# A strand, a helix and a stripe of leucine and methionine: redesigning a minibinder one step at a time

The surface at stake here is a patch of neighboring strands and the loops that join them. Greasy leucine, methionine and valine side chains run through it, with positively charged lysines and arginines scattered among them and a few acidic residues toward the edges. A binder therefore has to satisfy both oily and charged neighbors, as well as the exposed backbone of the strands.

The target is a polymer-forming cytoskeletal protein from Desulfobacterales.

Target sequence: MDSRQKGLSIIDGGLSIEGTLTVKGTLVIKGDVRGTIDGESLVIAAGGRVRATVRVTEMTVGGEFEGDAAVDRDLVILATGSCAGKVACRMLRMEKGGRLNTEVACNGG

The patch includes Leu75, Lys86 to Glu95, Lys96, and the stretch from Gly98 to Glu103. The binder is a 67-residue minibinder with short strands followed by a long helix.

Starting binder sequence: SNASPVRRETLKDPLGGGDDTIEIEYTEDYATAPLFPGKKLSPERRQRLMQLAARLLREILAEAEEQ

Predicted starting complex, target first:
């Protein structure tokens, strides 16, 4: 129903994780993640770094993302964020200073 | 550093949908584009639309003053 029924998961700075992550609710990444992420809401905080194939409903990028992302609804690139690779969404929002580069050759995956 | 009124622009999708347009809402701080209503776009068409939208939003945010 609302955030009280969904979890909040945090990968803090200092963590480096490689693998497959399946998460309900919101996943906040402040650390370093590589691999595959399936979830609902993904937030890459400033300082976070993600190289992954991502399938989520919403994605907010305040840190660095490289890879493939299928975002069912909203993709938000914050002023501190950098997002590169094959990305698709239904609504794109970019803050001034944010970077989104989707013309890069398929070498980041 | 904020507080600009929201502005809107409607841009025609140059990839040829005819009726396809991209409506961009923006301020000096951010820009937003709903990218499509239909679910029947091929993966390649979706990627091209993302590339176009990313370029347009970046240009609008970076350049409002160059013109």
């Amino acid at each position: 129903m609302d955030s009280r029924q969904k979890g909040l998961s945090i990968i803090d700075g200092g963590l480096s994780i490689e693998g497959t992550l399946t998460v309900k609710g919101t996943l906040v990444i402040k650390g370093d993640v590589r691999g595959t992420i399936d979830g609902e809401s993904l937030v890459i905080a400033a300082g976070g770094r993600v190289r992954a194939t991502v399938r989520v409903t919403e994605m907010t990028v305040g840190g660095e993302f490289e890879g493939d992302a299928a975002v069912d609804r909203d993709l938000v690139i914050l002023a501190t964020g950098s997002c590169a690779g094959k990305v698709a969404c239904r609504m794109l929002r970019m803050e001034k200073g944010g970077r989104l580069n989707t013309e890069v050759a398929c070498n980041g995956g | 550093s904020n507080a600009s009124p929201v502005r809107r622009e409607t841009l025609k999708d140059p990839l040829g949908g005819g009726d396809d347009t991209i409506e961009i809402e923006y301020t000096e701080d951010y820009a937003t584009a709903p990218l499509f209503p239909g679910k029947k776009l091929s993966p390649e068409r979706r990627q091209r639309l993302m590339q176009l939208a990313a370029r347009l939003l970046r240009e609008i945010l970076a350049e409002a003053e160059e013109q």

Everything below, structures and outcomes alike, was computed; nothing was measured in a laboratory. The starting design had no reliably predicted placement on the target, so its contacts could not be read at first. Each candidate was compared with the running best, which changed only when a candidate outranked it.

## A33L

Ala33 sits in the binder's third strand. This mutation swapped its small side chain for leucine, a larger greasy one. What Ala33 touched was unknown, for lack of a dependable pose.

The candidate was predicted to bind about as well as the starting design, which stayed the running best. Leu33 had no trustworthy placement either, so the contacts offer no explanation.

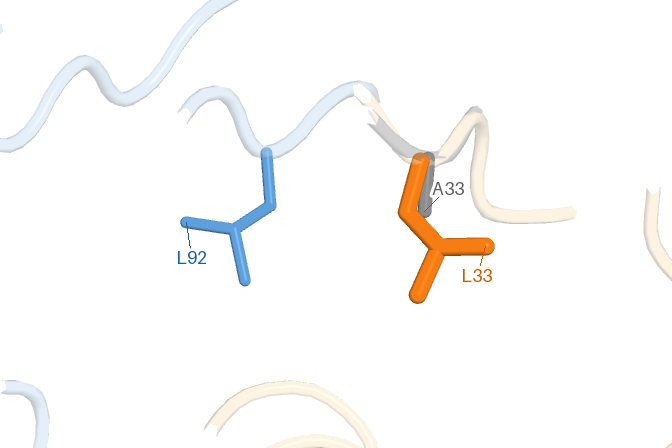
A33L in close-up, with the old side chain in gray, the new one in orange and the target's Leu92 in blue. Throughout, dashed lines are the polar contacts of just the one model drawn; only those that persist from model to model count as bonds in the text.

## M50Q

Met50 lies on the helix. Glutamine is similar in length but polar, so the mutation tested whether this position needs a greasy side chain. The contacts of Met50 were still unreadable.

The mutation was predicted to weaken binding, and the running best was kept. Gln50 had no reliable pose, but the loss of a greasy side chain is a plausible cause on a surface this rich in leucine and valine.

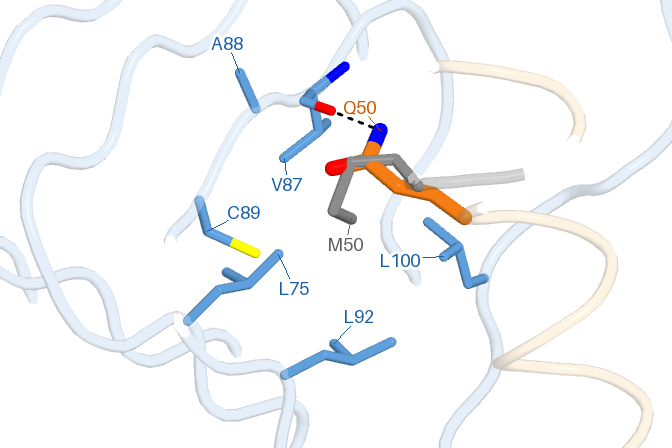
M50Q in close-up, near the target's Leu75, Val87, Ala88, Cys89, Leu92 and Leu100.

## Y30Q and A31T

Two neighbors in the third strand changed together: the aromatic Tyr30 became polar glutamine, and the small Ala31 became threonine. Neither old residue had contacts that could be trusted.

This pair was predicted to bind worse, so it was not carried forward. With no dependable pose and two mutations at once, the loss cannot be assigned to either.

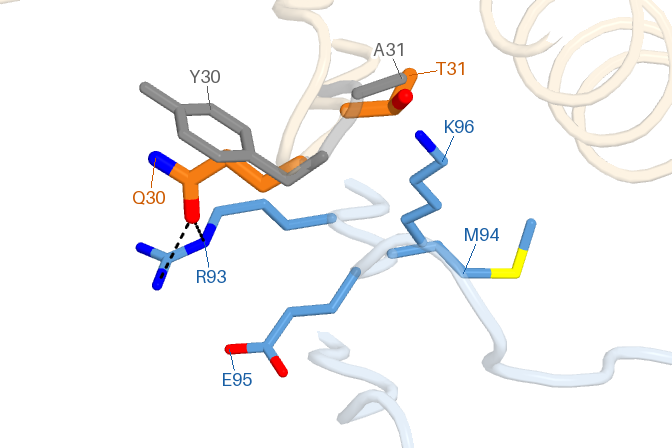
Y30Q and A31T in close-up, with the target's Arg93, Met94, Glu95 and Lys96.

## P34R

Pro34 is also in the third strand. Arginine replaced its rigid ring with a long, flexible, positively charged side chain. Again, the old contacts were unknown.

Binding was predicted to be far better, and P34R joined the running best. The complex now had a pose clear enough to read, with Arg34 lying against the target's Met91. Proline generally fits poorly within a paired strand, so removing it may have helped as much as the new contact.

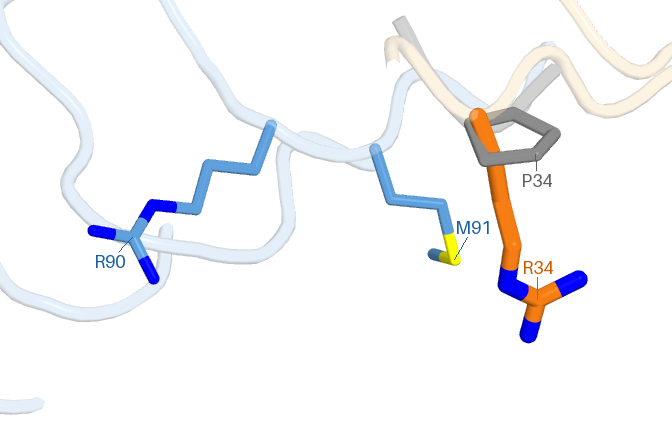
P34R in close-up, beside the target's Arg90 and Met91.

## A31M

With contacts now readable, Ala31 could be seen pairing with the target through a backbone-to-backbone hydrogen bond with Met94. The mutation put a long methionine side chain at this position.

It was predicted to weaken binding greatly, and the running best stood. The dependable pose disappeared, taking any readable contact with it. Methionine's extra bulk may not be tolerated where the two strands meet.

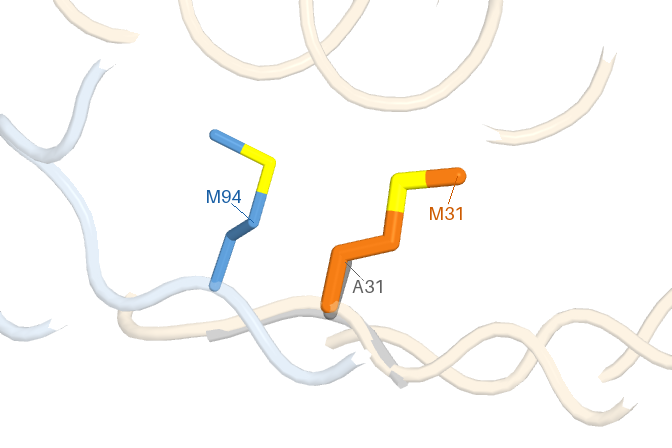
A31M in close-up, with the target's Met94.

## A33Y and M50F

Both mutations introduced aromatic rings. Ala33 made a backbone-to-backbone hydrogen bond with the target's Leu92, while Met50, on the helix, packed against Val87, Ala88 and Cys89.

The pair was predicted to bind far worse and was dropped. Yet Tyr33 kept the backbone bond and added packing on Leu92, and Phe50 reached more of the target than methionine had, including Leu75, Leu100 and Thr102. The contact picture does not explain the drop, and the two mutations cannot be separated. More contact did not bring a better prediction.

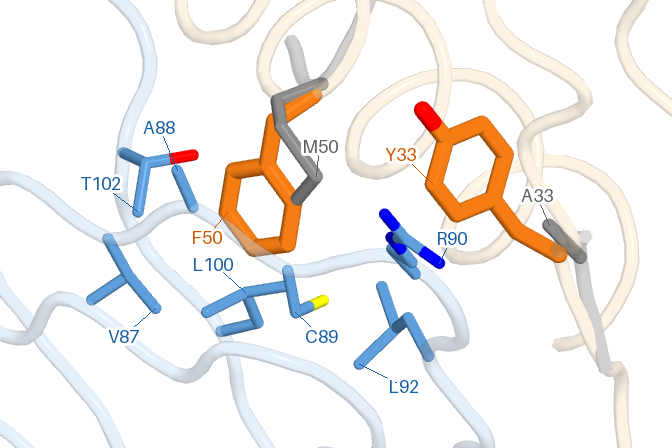
A33Y and M50F in close-up, among the target's Val87, Ala88, Cys89, Arg90, Leu92, Leu100 and Thr102.

## L61D

Leu61, far along the helix, packed against the target's Met94 and Lys96. Aspartate is shorter and negatively charged, which might seem a good match for the lysine.

The candidate was predicted to bind far worse, leaving the running best unchanged. Asp61 still touched Lys96, and its side chain gained a hydrogen bond to the backbone of Gly97, but the packing on Met94 was gone. The likely reason is that a charged group is a poor substitute for leucine beside a greasy methionine.

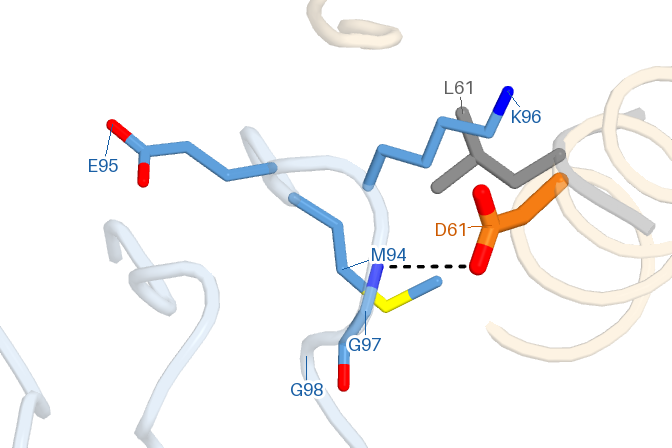
L61D in close-up, with the target's Met94, Glu95, Lys96, Gly97 and Gly98.

## R58Q

One helical turn before Leu61, Arg58 packed on the target's Met94. Glutamine removed the positive charge but kept a polar, flexible side chain.

This mutation was predicted to strengthen binding, and it entered the running best. Gln58 kept the contact with Met94, added packing on Leu100 and formed a side-chain hydrogen bond to that leucine's backbone. An uncharged side chain that can still hydrogen bond probably suits this partly greasy spot better than arginine.

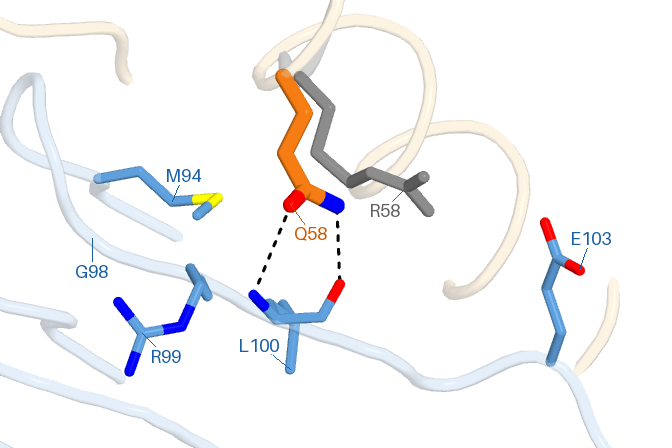
R58Q in close-up, with the target's Met94, Gly98, Arg99, Leu100 and Glu103.

## Y30Q and A54Y

Y30Q returned with a different partner. Tyr30 packed on the target's Arg93 and Glu95, and Ala54, on the helix, packed on Leu100. The second mutation put a large aromatic side chain in place of that alanine.

Together they were predicted to bind far worse, and neither was kept. Gln30 touched the same two residues as before. Tyr54 packed on Met94 and Leu100 and gained a side-chain hydrogen bond to the backbone of Leu100. Meanwhile, Gln51 lost its hydrogen bond and packing at Thr102, and Gln58 lost Met94. The bulk of Tyr54 may have disturbed its neighbors, though the pairing leaves that unproven.

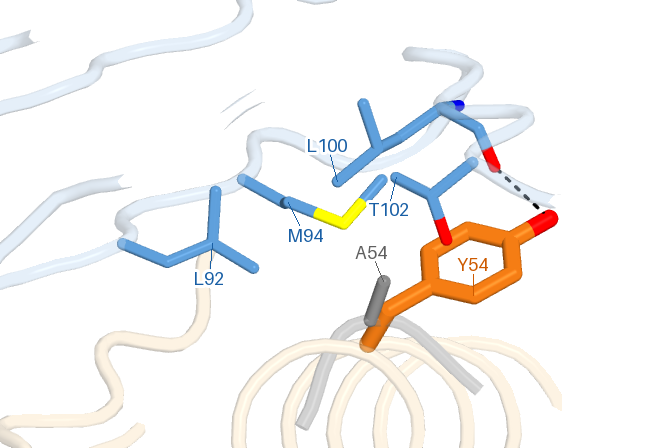
A54Y in close-up, with the target's Leu92, Met94, Leu100 and Thr102.

## E9R and E28D

Glu9, in the first strand, had no lasting contact with the target. Glu28, in a loop, only grazed Lys96. The first mutation reversed a charge; the second kept the charge on a shorter side chain.

The pair was predicted to bind better and became part of the running best. Arg9 still touched nothing consistently, and Asp28 still only grazed Lys96. Elsewhere, the binder's Arg46 gained a side-chain hydrogen bond to the backbone of Cys89. Neither mutation made a direct contact that explains the gain, and their effects cannot be separated.

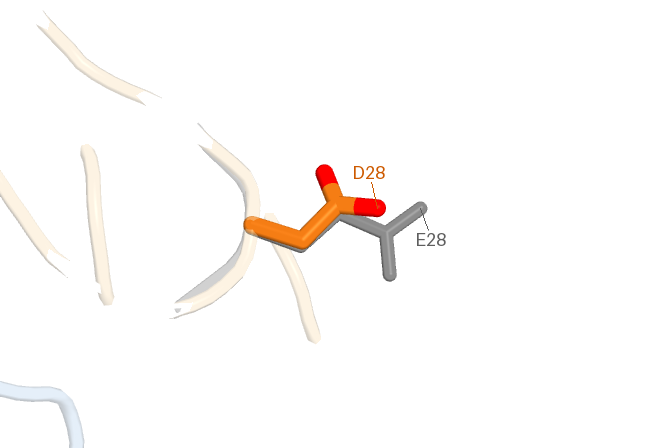
E28D in close-up, with no target residue near enough to be drawn.

## A33V

Ala33 was tested again, this time with valine, a modest increase in size. The alanine still held its backbone-to-backbone hydrogen bond with Leu92.

Binding was predicted to be far weaker, so alanine stayed. Val33 preserved the hydrogen bond, but two helix contacts vanished: Gln47 on Lys86 and Gln58 on Leu100. The added bulk may have shifted how the helix sat, although the contacts alone do not prove it.

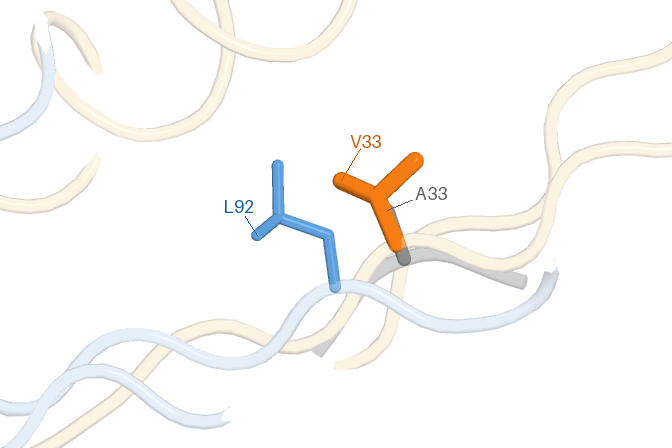
A33V in close-up, with the target's Leu92.

## Y26W and E65A

Tyr26, in the second strand, had no steady contact with the target, and Glu65, near the end of the helix, only brushed Lys96. The mutations exchanged one aromatic residue for a larger one and removed an acidic side chain.

The prediction was essentially unchanged, and the running best stayed in place. Trp26 remained out of contact and Ala65 still brushed Lys96. Arg46 lost its hydrogen bond to Cys89, with no visible penalty in the ranking.

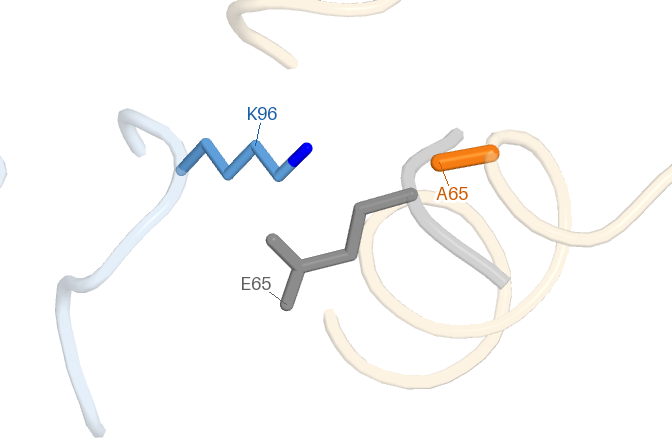
E65A in close-up, with the target's Lys96.

## K39P

Lys39 sits in a loop without steady contact with the target. Proline removed its charge and stiffened the chain.

The candidate was predicted to bind about equally well, and the running best was retained. Pro39 also stayed clear of the target. The Arg46 bond to Cys89 was lost again, and again the ranking hardly moved.

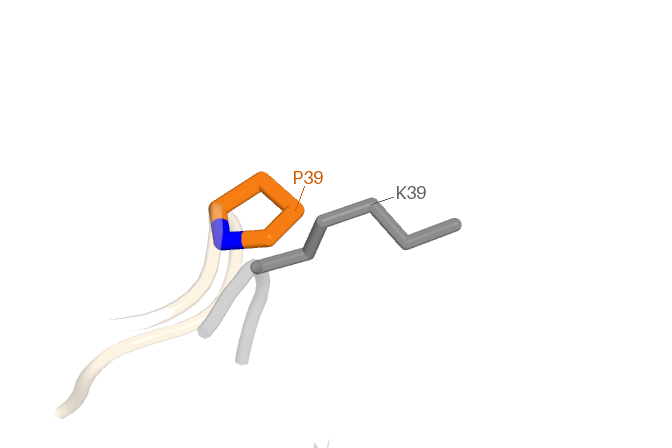
K39P in close-up, with no target residue close enough to be drawn.

## A3P

Ala3 belongs to the loose start of the chain and made no steady contact. This mutation also introduced a proline.

No real difference in binding was predicted, so the running best did not change. Pro3 made no steady contact either, which fits a position remote from the interface.

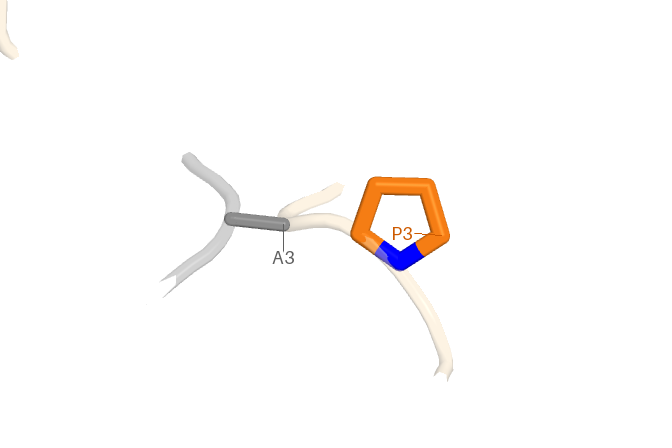
A3P in close-up, with no target residue close enough to be drawn.

## L57V and E65A

Leu57 packed on the target's Leu92 and Met94 from the helix, while Glu65 grazed Lys96. Valine shortened the first side chain but kept it greasy; alanine removed the second's charge.

The pair was predicted to bind on a par with the running best, which was kept. Val57 held on to Met94 but lost Leu92, which Met50 now packed against instead. That exchange may explain the level result. Ala65 still grazed Lys96, and the Arg46 bond was absent.

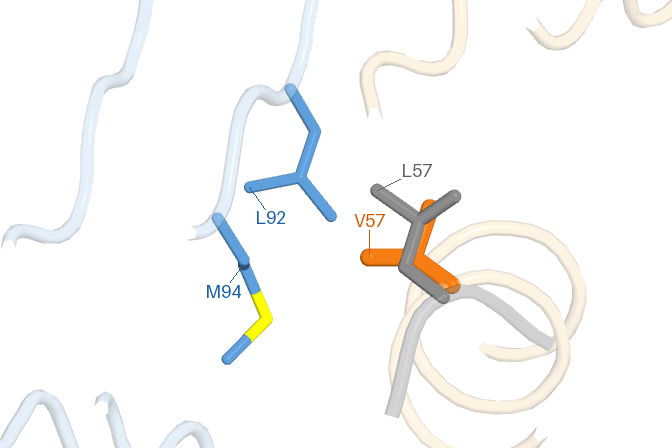
L57V in close-up, with the target's Leu92 and Met94.

## D28L and Q58R

Asp28 grazed Lys96. Gln58 packed on Met94 and Leu100 and hydrogen bonded to the backbone of Leu100. One mutation replaced an acidic side chain with a greasy one, and the other restored the original arginine.

The candidate was predicted to bind far worse and was set aside. It had no dependable pose, so no new contacts could be read. Losing glutamine's fit at position 58 is a reasonable suspect, but D28L may share the blame.

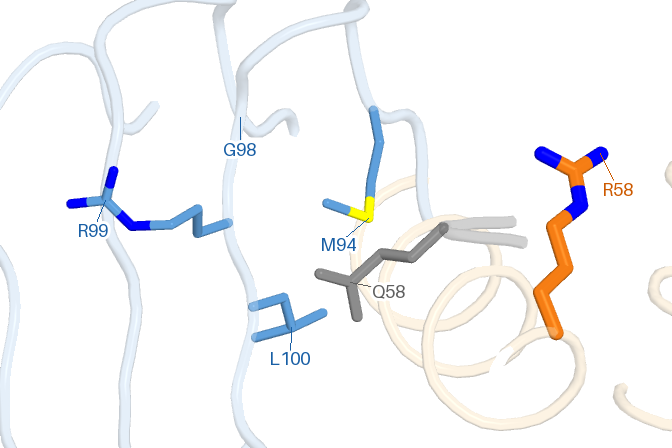
Q58R in close-up, laid onto the earlier design's pose beside the target's Met94, Gly98, Arg99 and Leu100.

## S4N and L41A

Ser4, near the start of the chain, and Leu41, in a loop, both lacked steady contact with the target. Asparagine kept the first position polar, while alanine trimmed the second.

Together they were predicted to strengthen binding, and both were adopted. Neither new residue touched the target consistently. Elsewhere, Met50 gained packing on Leu92 and Arg55 formed a salt bridge with Glu103, while Arg46 lost its bond to Cys89. How such distant mutations produced the gain is unclear, as is the share due to each.

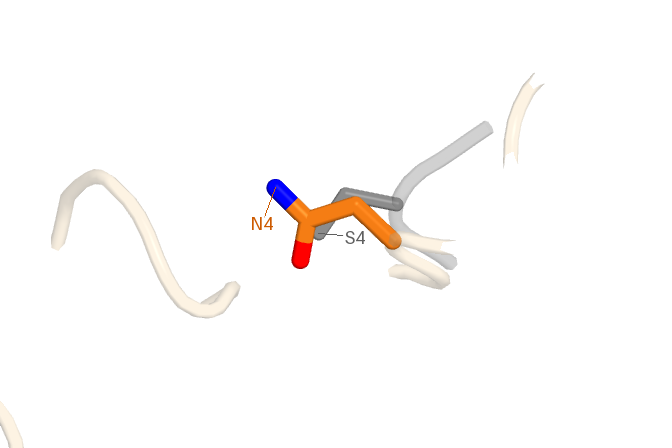
S4N in close-up, with no target residue close enough to be drawn.

## The overall best

The last candidate was the overall best, predicted to bind far better than the starting design. It carries S4N, E9R, E28D, P34R, L41A and R58Q.

Final binder sequence: SNANPVRRRTLKDPLGGGDDTIEIEYTDDYATARLFPGKKASPERRQRLMQLAARLLQEILAEAEEQ

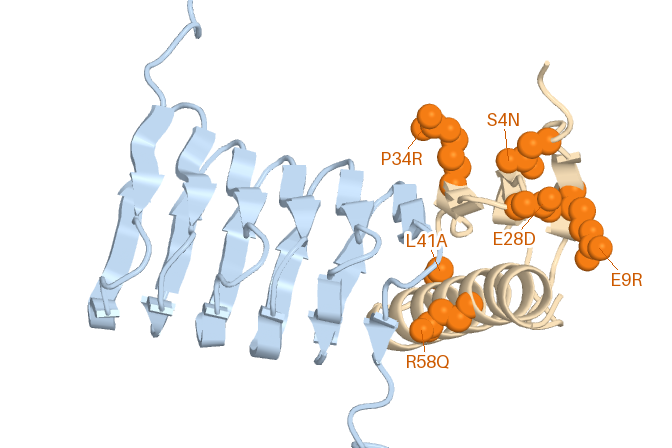
The whole final complex, with the target in pale blue, the binder in pale orange and the side chains that differ from the start shown as orange spheres.

## What this target wants from a binder

The predictions favor a strand that pairs with the target's backbone and a helix that covers the greasy residues beside it.

On the strand, binder residues Asp29, Ala31, Ala33 and Leu35 form backbone hydrogen bonds with Lys96, Met94, Leu92 and Arg90. Small side chains look safest at 31 and 33: methionine at 31 and valine at 33 each did great harm alone. Leucine at 33 was neutral, but only before there was a pose to judge. Arginine is strongly preferred over proline at 34. Tyrosine at 30 seems worth keeping, though glutamine there was only tried alongside other mutations.

On the helix, positions 50, 57 and 61 favor greasy side chains facing Val87, Leu92 and Met94. Methionine suits 50 better than glutamine, leucine suits 61 far better than aspartate, and 57 appears to accept valine. Position 58 favors an uncharged side chain that can both pack and hydrogen bond, as glutamine does. Alanine at 54 looks preferable to tyrosine, with the doubt that comes from a paired test. Gln51, which hydrogen bonds to the backbone of Thr102, and Arg55, which pairs with Glu103, look useful but were never varied.

The predictions advise against extra bulk along the paired strand, charge in place of leucine beside Met94, and counting contacts as a stand-in for quality. Arg46's bond to Cys89 came and went without tracking the ranking. Positions away from the interface often tolerated change, yet two distant pairs brought gains that the contacts do not explain, so those positions deserve testing too.